Biochemist: Which surface of the target, a bacterial HNH domain-containing protein, does this 91-residue minibinder cover?

The target is: MKKIFKMPTHVKITGRTSSITNAFVNGIIPVIEPTDEEIEDVLQTLGMDKEHITCVYCGNSYTEWDHFRPLVKNKMPTGYISEIHNLVPSCGKCNQSKGNMNWKTWMLGTAPLSPHSRQIPDIEYRIAKLEEFERHYTPVQLDFEKIVGTEIWKQHWENCRKLHSLMQESQKHSDTIKKLINVSINN

The starting binder is: GLDPDSEEYKEAVREQKKAQFDDKAEKAEELFNDPKKFMKALNEVESLQAEYMSSGEFTKEDIQDFKDNMNDLNDIGEPIEAEMKKEKAEQ

Folding the sequences together gives this model.
């Protein structure tokens, strides 16, 4: 009987911790809309054009544009922003698997969905095009703390820490309520 | 009781799967002191992410949440994997 039954996993207040941190980082990162000309220039450097766009990492159908250099690393901003010289066409699998890893380390690494692990046949060509992209463009990289000042910067991360602390305390209180309810049911 | 084709049922299934993912990711993070177990758990979470991606049942916000969890795990995993490779090279 236990083999055919599986208790549903309950949602936790603390289950959203990573998403909250990501929101604090992405909430301060500028997004710069590119022109059509800028998009076409990047595609040409990547060996593509607007009629024939594929995932730069694996060659499958693209669905989105990936931040080539991650915006977030070790729960903090990297200084890179959302602008055309930090964006490449990607499929969902590659974007999700790469995440915030360095692109070349990930492509040649052991992650189950990396191009190396998937044995993508033209991986060397794709690396060469991405190296050309990396050499050709100098993406914006900002020192956010220097721009906004140390006091404003510290307050932002203090707010993040306070929110995480409140989530932890709320989870403990929720656990206490569940315990009291369980006692009531068992009596 | 719920009709399996209803939006209420589908939302309940999505919430259960999200809770499952979050639980696996949290348990993987707890294994940071055991490199082989951590890397195995990381791969299992990534495989689950890929499955959920291909199902088509999740919102863009859900997809971003899965990615955020994976980023945190990968941040932990990068130094662990580097140390494991260094130890093997020294043997």
């Amino acid at each position: 009987m236990k083999k055919i039954f599986k208790m549903p996993t309950h949602v936790k207040i603390t289950g959203r911790t990573s998403s909250i941190t990501n929101a604090f980082v992405n909430g301060i990162i500028p997004v710069i809309e590119p022109t059509d000309e800028e998009i076409e220039d990047v595609l040409q450097t990547l060996g593509m054009d607007k009629e024939h766009i594929t995932c730069v990492y694996c060659g499958n159908s693209y669905t989105e544009w990936d931040h080539f250099r991650p915006l977030v690393k070790n729960k903090m901003p990297t200084g890179y922003i959302s602008e055309i010289h930090n964006l490449v066409p990607s499929c969902g699998k590659c974007n999700q698997s790469k995440g915030n890893m360095n692109w070349k380390t990930w492509m040649l690494g052991t992650a189950p969905l990396s191009p190396h692990s998937r044995q993508i046949p033209d991986i060397e060509y794709r690396i060469a095009k991405l190296e050309e992209f990396e050499r050709h463009y100098t993406p914006v990289q900002l020192d956010f703390e220097k721009i906004v000042g140390t006091e404003i910067w510290k307050q932002h991360w203090e707010n993040c820490r306070k929110l995480h602390s409140l989530m932890q305390e709320s989870q403990k209180h929720s656990d206490t309520i569940k315990k009291l309810i369980n006692v009531s049911i068992n009596n | 009781g719920l009709d399996p084709d209803s939006e209420e049922y589908k939302e309940a299934v999505r919430e259960q799967k999200k809770a499952q993912f979050d639980d696996k990711a949290e348990k993987a993070e707890e294994l940071f002191n055991d490199p082989k177990k951590f890397m195995k758990a990381l791969n299992e979470v990534e495989s689950l992410q890929a499955e959920y991606m291909s199902s088509g049942e999740f919102t863009k916000e859900d997809i971003q949440d899965f990615k955020d969890n994976m980023n945190d795990l990968n941040d932990i995993g990068e130094p662990i994997e580097a140390e494991m490779k260094k130890e093997k090279a020294e043997q």

Structural biologist: Its three helices cover target loops and helices from Pro8 to Asn22, Lys73 to Lys75, Gly92 to Met101, and Ala111 to Leu113. All the structures and binding changes here are computed predictions, not observations.

Biochemist: Is N69R with D75M an upgrade or a downgrade on the start?

Structural biologist: In binder helix 3, Asn69 hydrogen-bonds to target Ser18, while Asp75 forms a salt bridge with target Lys73 and hydrogen-bonds to target Asn74 and Asn100. The prediction is a large downgrade, with no reliable binding pose. Losing that polar network may be responsible, but neither mutation is tested alone.

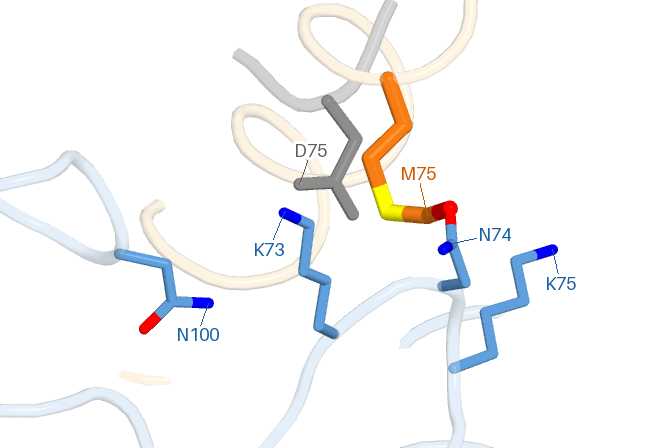
D75M is shown with the old side chain gray, the new one orange, and target Lys73, Asn74, Lys75 and Asn100 blue. Only one of the repeated predictions is pictured each time, with dashes for its possible hydrogen bonds; a bond that most other predictions lack is treated as absent in the text.

Biochemist: Does M53I outperform the start?

Structural biologist: Met53, in binder helix 2, rests against target Gly92 and Gln96. The variant is predicted to bind better and becomes the current lead. Isoleucine touches target Lys93, Gln96 and Leu113, so its branched shape probably suits this patch.

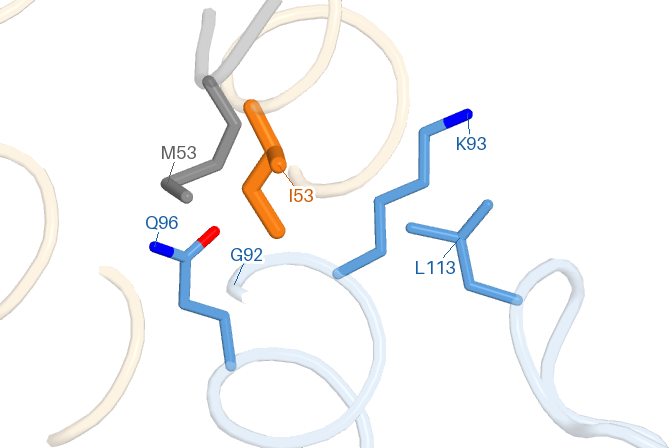
M53I is shown with target Gly92, Lys93, Gln96 and Leu113.

Biochemist: With P4D added, would the complex be more or less stable?

Structural biologist: Pro4 sits in a binder loop, without lasting target contact. The complex is predicted to be far less stable, and its arrangement becomes uncertain. Contacts don't explain this; proline's rigidity might support the binder's fold.

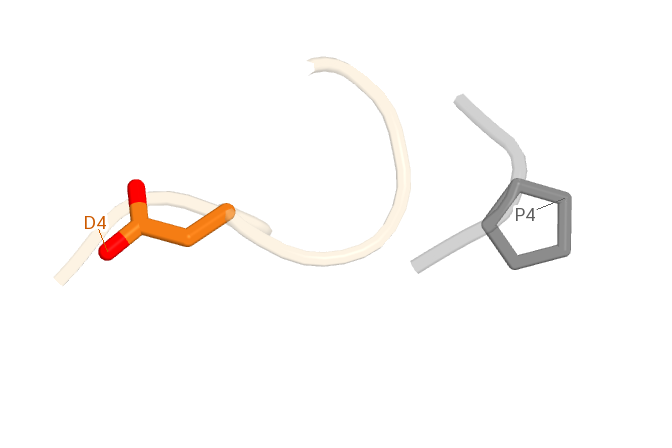
P4D is shown laid onto the current lead's pose.

Biochemist: Is N74L an upgrade or a downgrade?

Structural biologist: The binder's Asn74, in helix 3, lies against target Met101. This is a large predicted downgrade. No dependable pose emerges, so although leucine seems a natural partner for methionine, that pairing is apparently not enough.

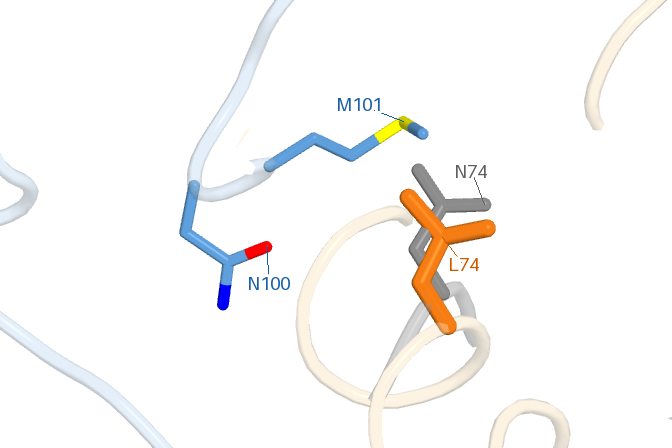
N74L is shown with target Asn100 and Met101.

Biochemist: Does Q20V with S54E outperform the current lead?

Structural biologist: Binder Gln20, in helix 1, touches target Thr9, and Ser54, in helix 2, grazes target Lys93. The pair does improve predicted binding, and both are carried forward. Val20 still touches Thr9, while Glu54 forms a salt bridge with Lys93 and meets target Leu113. The charge pairing is a plausible cause, though the two mutations' effects can't be separated.

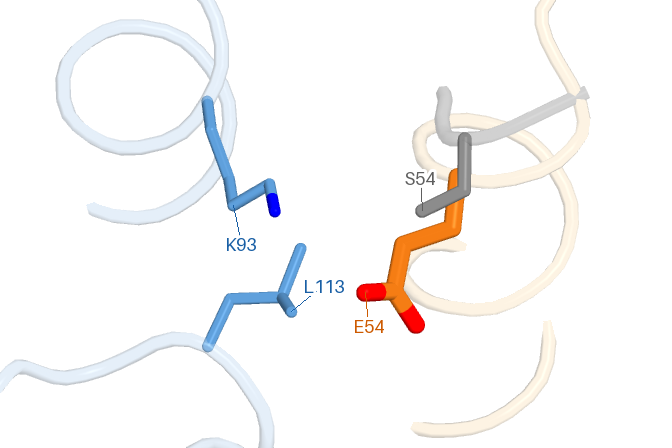
S54E is shown with target Lys93 and Leu113.

Biochemist: Would K67S with D75S make the complex more or less stable?

Structural biologist: In helix 3, binder Lys67 hydrogen-bonds to target Asn95 and touches Gly99, while binder Asp75 holds target Lys73, Asn74 and Asn100. The modelled complex is less stable, so both are dropped. Ser67 bonds to the target's Gln96 backbone, and Ser75 merely touches target Asn74. Short, neutral serines probably can't replace the lost interactions, though either could be responsible.

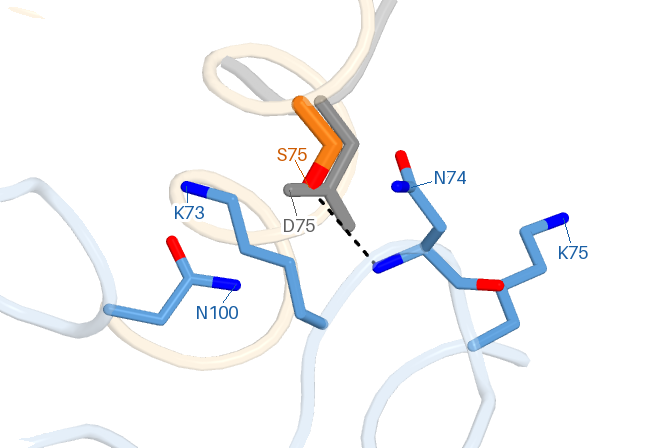
D75S is shown with target Lys73, Asn74, Lys75 and Asn100.

Biochemist: Is E78Y a step up or down?

Structural biologist: Binder Glu78, in helix 3, forms a salt bridge with target Lys73. Predicted binding takes a large step down, and the binder can't be placed reliably. Tyrosine removes a negative charge that this lysine probably favors, and its bulk may also interfere.

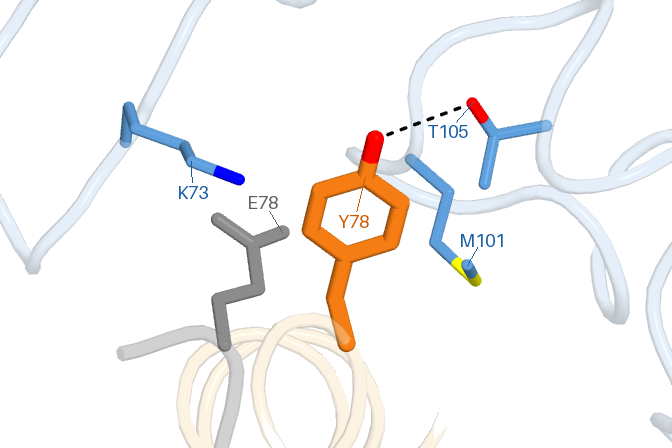
E78Y is shown with target Lys73, Met101 and Thr105.

Biochemist: Is it fair to say S47A beats the current lead?

Structural biologist: Binder Ser47, in helix 2, only brushes target Pro112. No, predicted binding is on par, and serine stays. Alanine makes the same marginal contact, suggesting the hydroxyl contributes little.

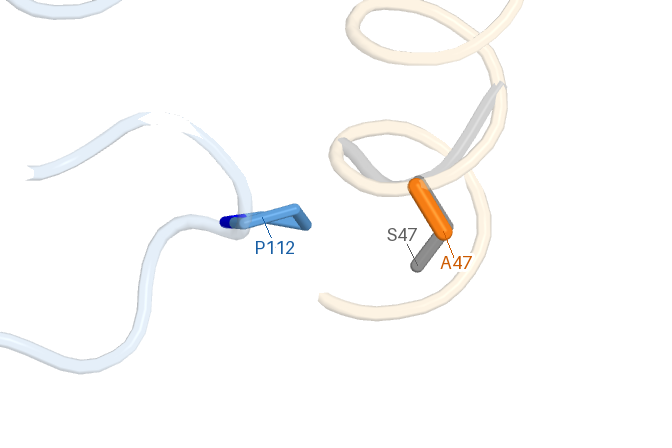
S47A is shown with target Pro112.

Biochemist: Would I63L stabilize or destabilize the complex?

Structural biologist: Binder Ile63, in helix 3, sits against target Gln96. The computed complex is more stable, making this the current lead. Leucine touches the same residue, so the contacts don't explain the gain. It may fit more comfortably, and leucine generally favors helices more than isoleucine does.

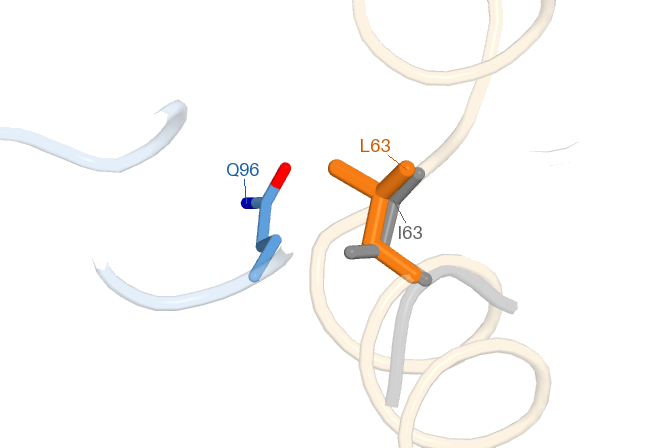
I63L is shown with target Gln96.

Biochemist: Is N43K an upgrade or a downgrade?

Structural biologist: Binder Asn43, in helix 2, has no consistent target partner. The prediction is a sideways move, so it isn't kept. Lysine gains a hydrogen bond to target Thr110, but that may barely repay the cost of restraining a flexible, well-hydrated side chain.

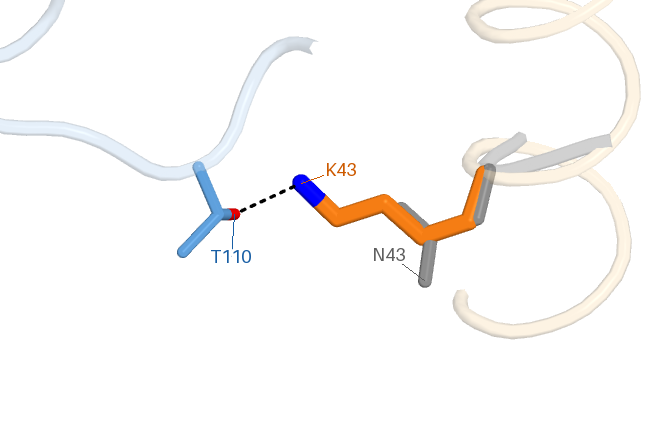
N43K is shown with target Thr110.

Biochemist: Does D68A outperform the current lead?

Structural biologist: Binder Asp68, in helix 3, lies against target Ser18, Ser19 and Asn22. Predicted performance is on par, leaving the lead unchanged. Alanine retains only the Ser18 contact, while binder Lys67 picks up target Gln96. The carboxylate appears dispensable.

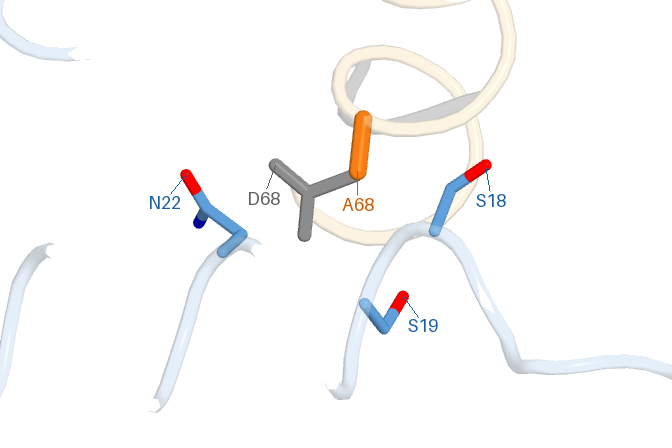
D68A is shown with target Ser18, Ser19 and Asn22.

Biochemist: With F32K, would the complex be more or less stable?

Structural biologist: Phe32, in a binder loop, makes no persistent target contact. Expected stability is about equal, and phenylalanine stays. Lysine doesn't engage the target either, which probably explains the indifference.

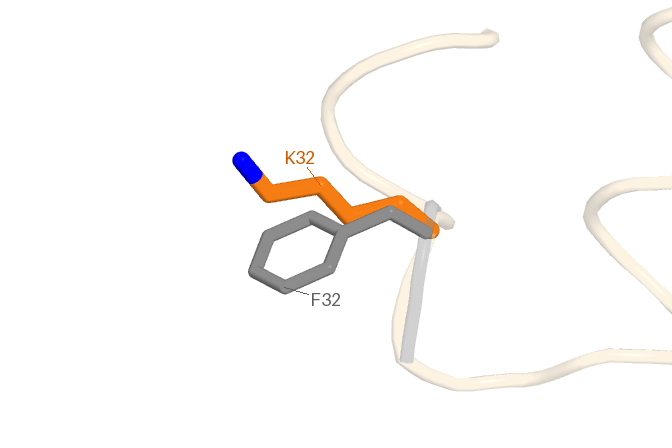
F32K is shown with no target residue near enough to draw.

Biochemist: Is E29L a gain or a loss?

Structural biologist: Binder Glu29, in helix 1, forms a salt bridge with target Lys75. The prediction is neither, so the lead stands. Leucine loses that link, while binder Glu78 gains contacts with target Met101 and the Asn102 backbone. Either those compensate or the bridge is worth little.

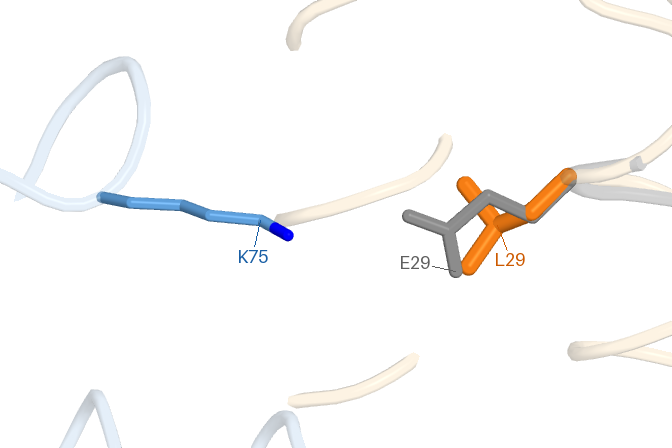
E29L is shown with target Lys75.

Biochemist: Does Q49T with N74Q beat the current lead?

Structural biologist: Binder Gln49, in helix 2, hydrogen-bonds to the target's Gln96 backbone, and binder Asn74 touches target Met101. No, predicted binding is far worse. The binder shifts: Thr49 rests against Gln96, Gln74 bonds to that residue's backbone, and binder Glu46 leaves target Ala111 and Pro112. Neither mutation is isolated, but alongside N74L this suggests that binder position 74 prefers asparagine.

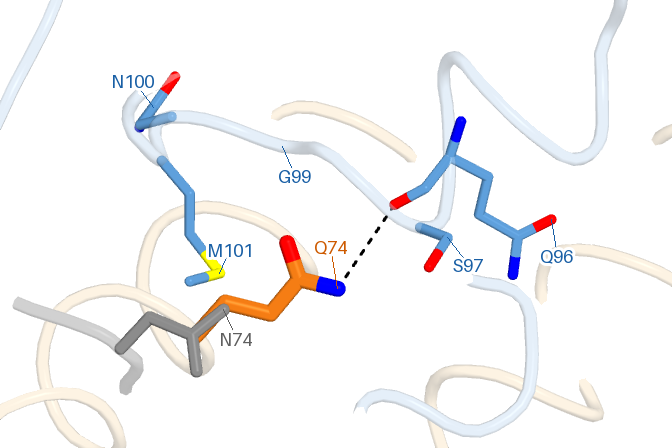
N74Q is shown with target Gln96, Ser97, Gly99, Asn100 and Met101.

Biochemist: Would N71D make the complex more or less stable?

Structural biologist: Binder Asn71, in helix 3, touches target Gly99 and Asn100, hydrogen-bonding to the latter's backbone. Modelled stability is about the same, so asparagine stays. Aspartate preserves those contacts, probably because its size and shape are so similar.

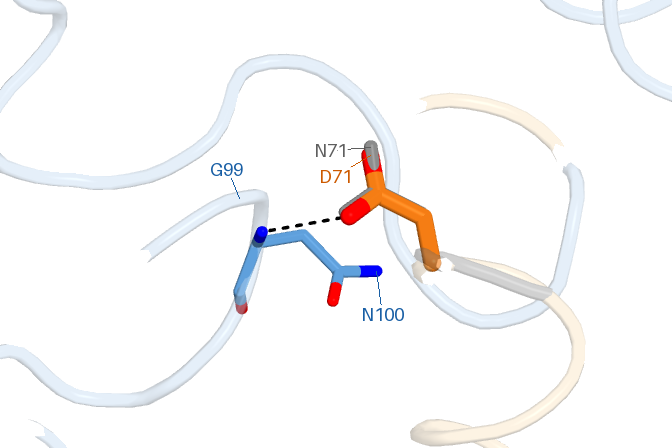
N71D is shown with target Gly99 and Asn100.

Biochemist: Is D65A an upgrade or a downgrade?

Structural biologist: Binder Asp65, in helix 3, makes a salt bridge with target Arg16 and a hydrogen bond with target Ser19. The predicted move is sideways, and it isn't adopted. Alanine still touches Arg16, and binder Asp68 takes over bonding to Ser19, which may cushion the loss.

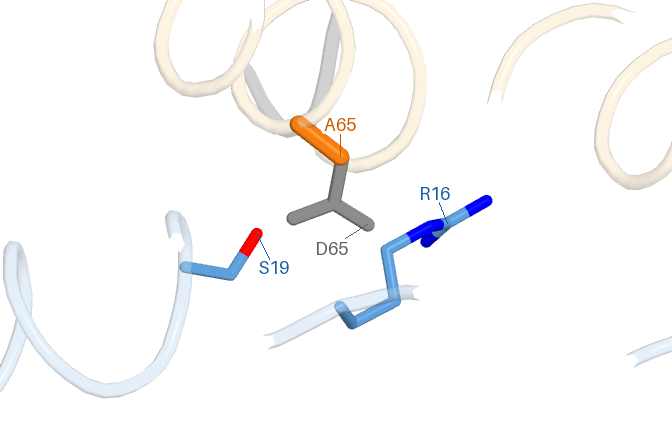
D65A is shown with target Arg16 and Ser19.

Biochemist: Does Q16H outperform the current lead?

Structural biologist: Binder Gln16, in helix 1, lies against target Pro8 and Thr9 and bonds to the Thr9 backbone. Computed binding is on par, so glutamine remains. Histidine touches both residues without the hydrogen bond, suggesting that packing is sufficient here.

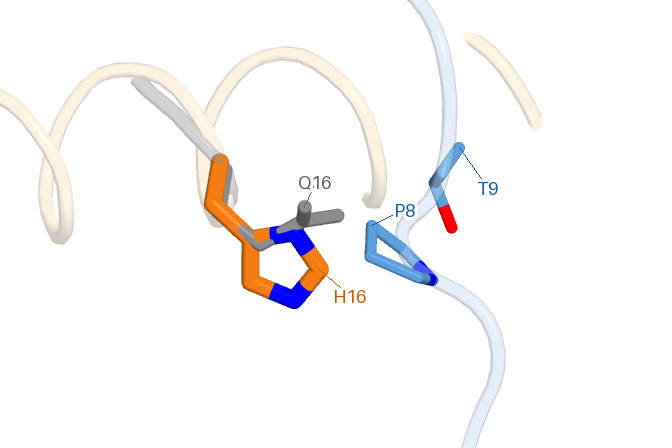
Q16H is shown with target Pro8 and Thr9.

Biochemist: Would I53L leave the complex more or less stable?

Structural biologist: Binder Ile53 contacts target Lys93, Gln96 and Leu113. The prediction is less stable, so isoleucine stays. Leucine keeps Gln96 and Leu113 but misses Lys93, as methionine does. Branching close to the backbone may let isoleucine meet the lysine's hydrocarbon stem.

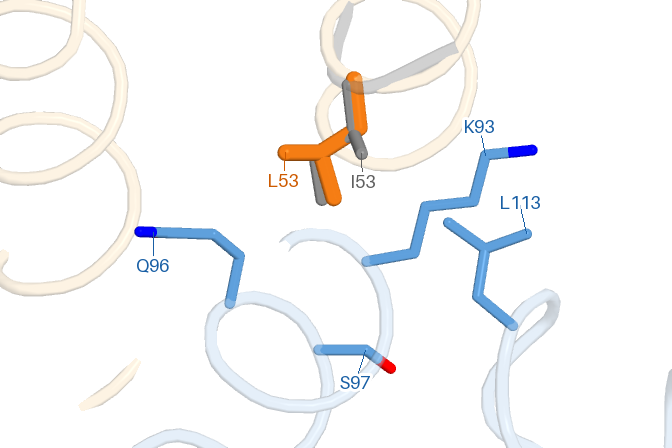
I53L is shown with target Lys93, Gln96, Ser97 and Leu113.

Biochemist: Which design ranks best overall?

Structural biologist: The variant carrying Q20V, M53I, S54E and I63L, which has a confidently modelled interface and is predicted to bind far better than the start.

Its sequence is: GLDPDSEEYKEAVREQKKAVFDDKAEKAEELFNDPKKFMKALNEVESLQAEYIESGEFTKEDLQDFKDNMNDLNDIGEPIEAEMKKEKAEQ

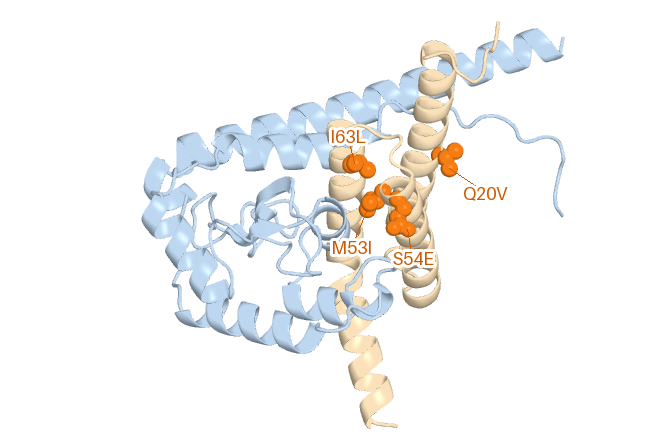
The whole final complex is shown with the target pale blue, the binder pale orange, and side chains that differ from the start as orange spheres.

Biochemist: So what does this target want from a binder?

Structural biologist: The predictions favor carefully shaped hydrophobic side chains at the patch formed by target Lys93, Gln96 and Leu113: isoleucine at binder position 53 and leucine at 63. These isomers aren't interchangeable at either site. Glutamate at 54, facing Lys93, is favored too, at least together with valine at 20.

Along binder helix 3, they favor keeping Asn74 against target Met101 and acidic Glu78 beside target Lys73. The binder's Asp75, Asn69, Lys67 and Gln49 also look worth preserving for their polar contacts, though that evidence comes only from paired mutations. Binder positions 16, 29, 32, 43, 47, 65, 68 and 71 each tolerate the one substitution tried, so not every hydrogen bond or salt bridge is essential. The predictions argue against aspartate in place of binder Pro4, leucine at 74, and replacements that strip away the negative charges facing target Lys73.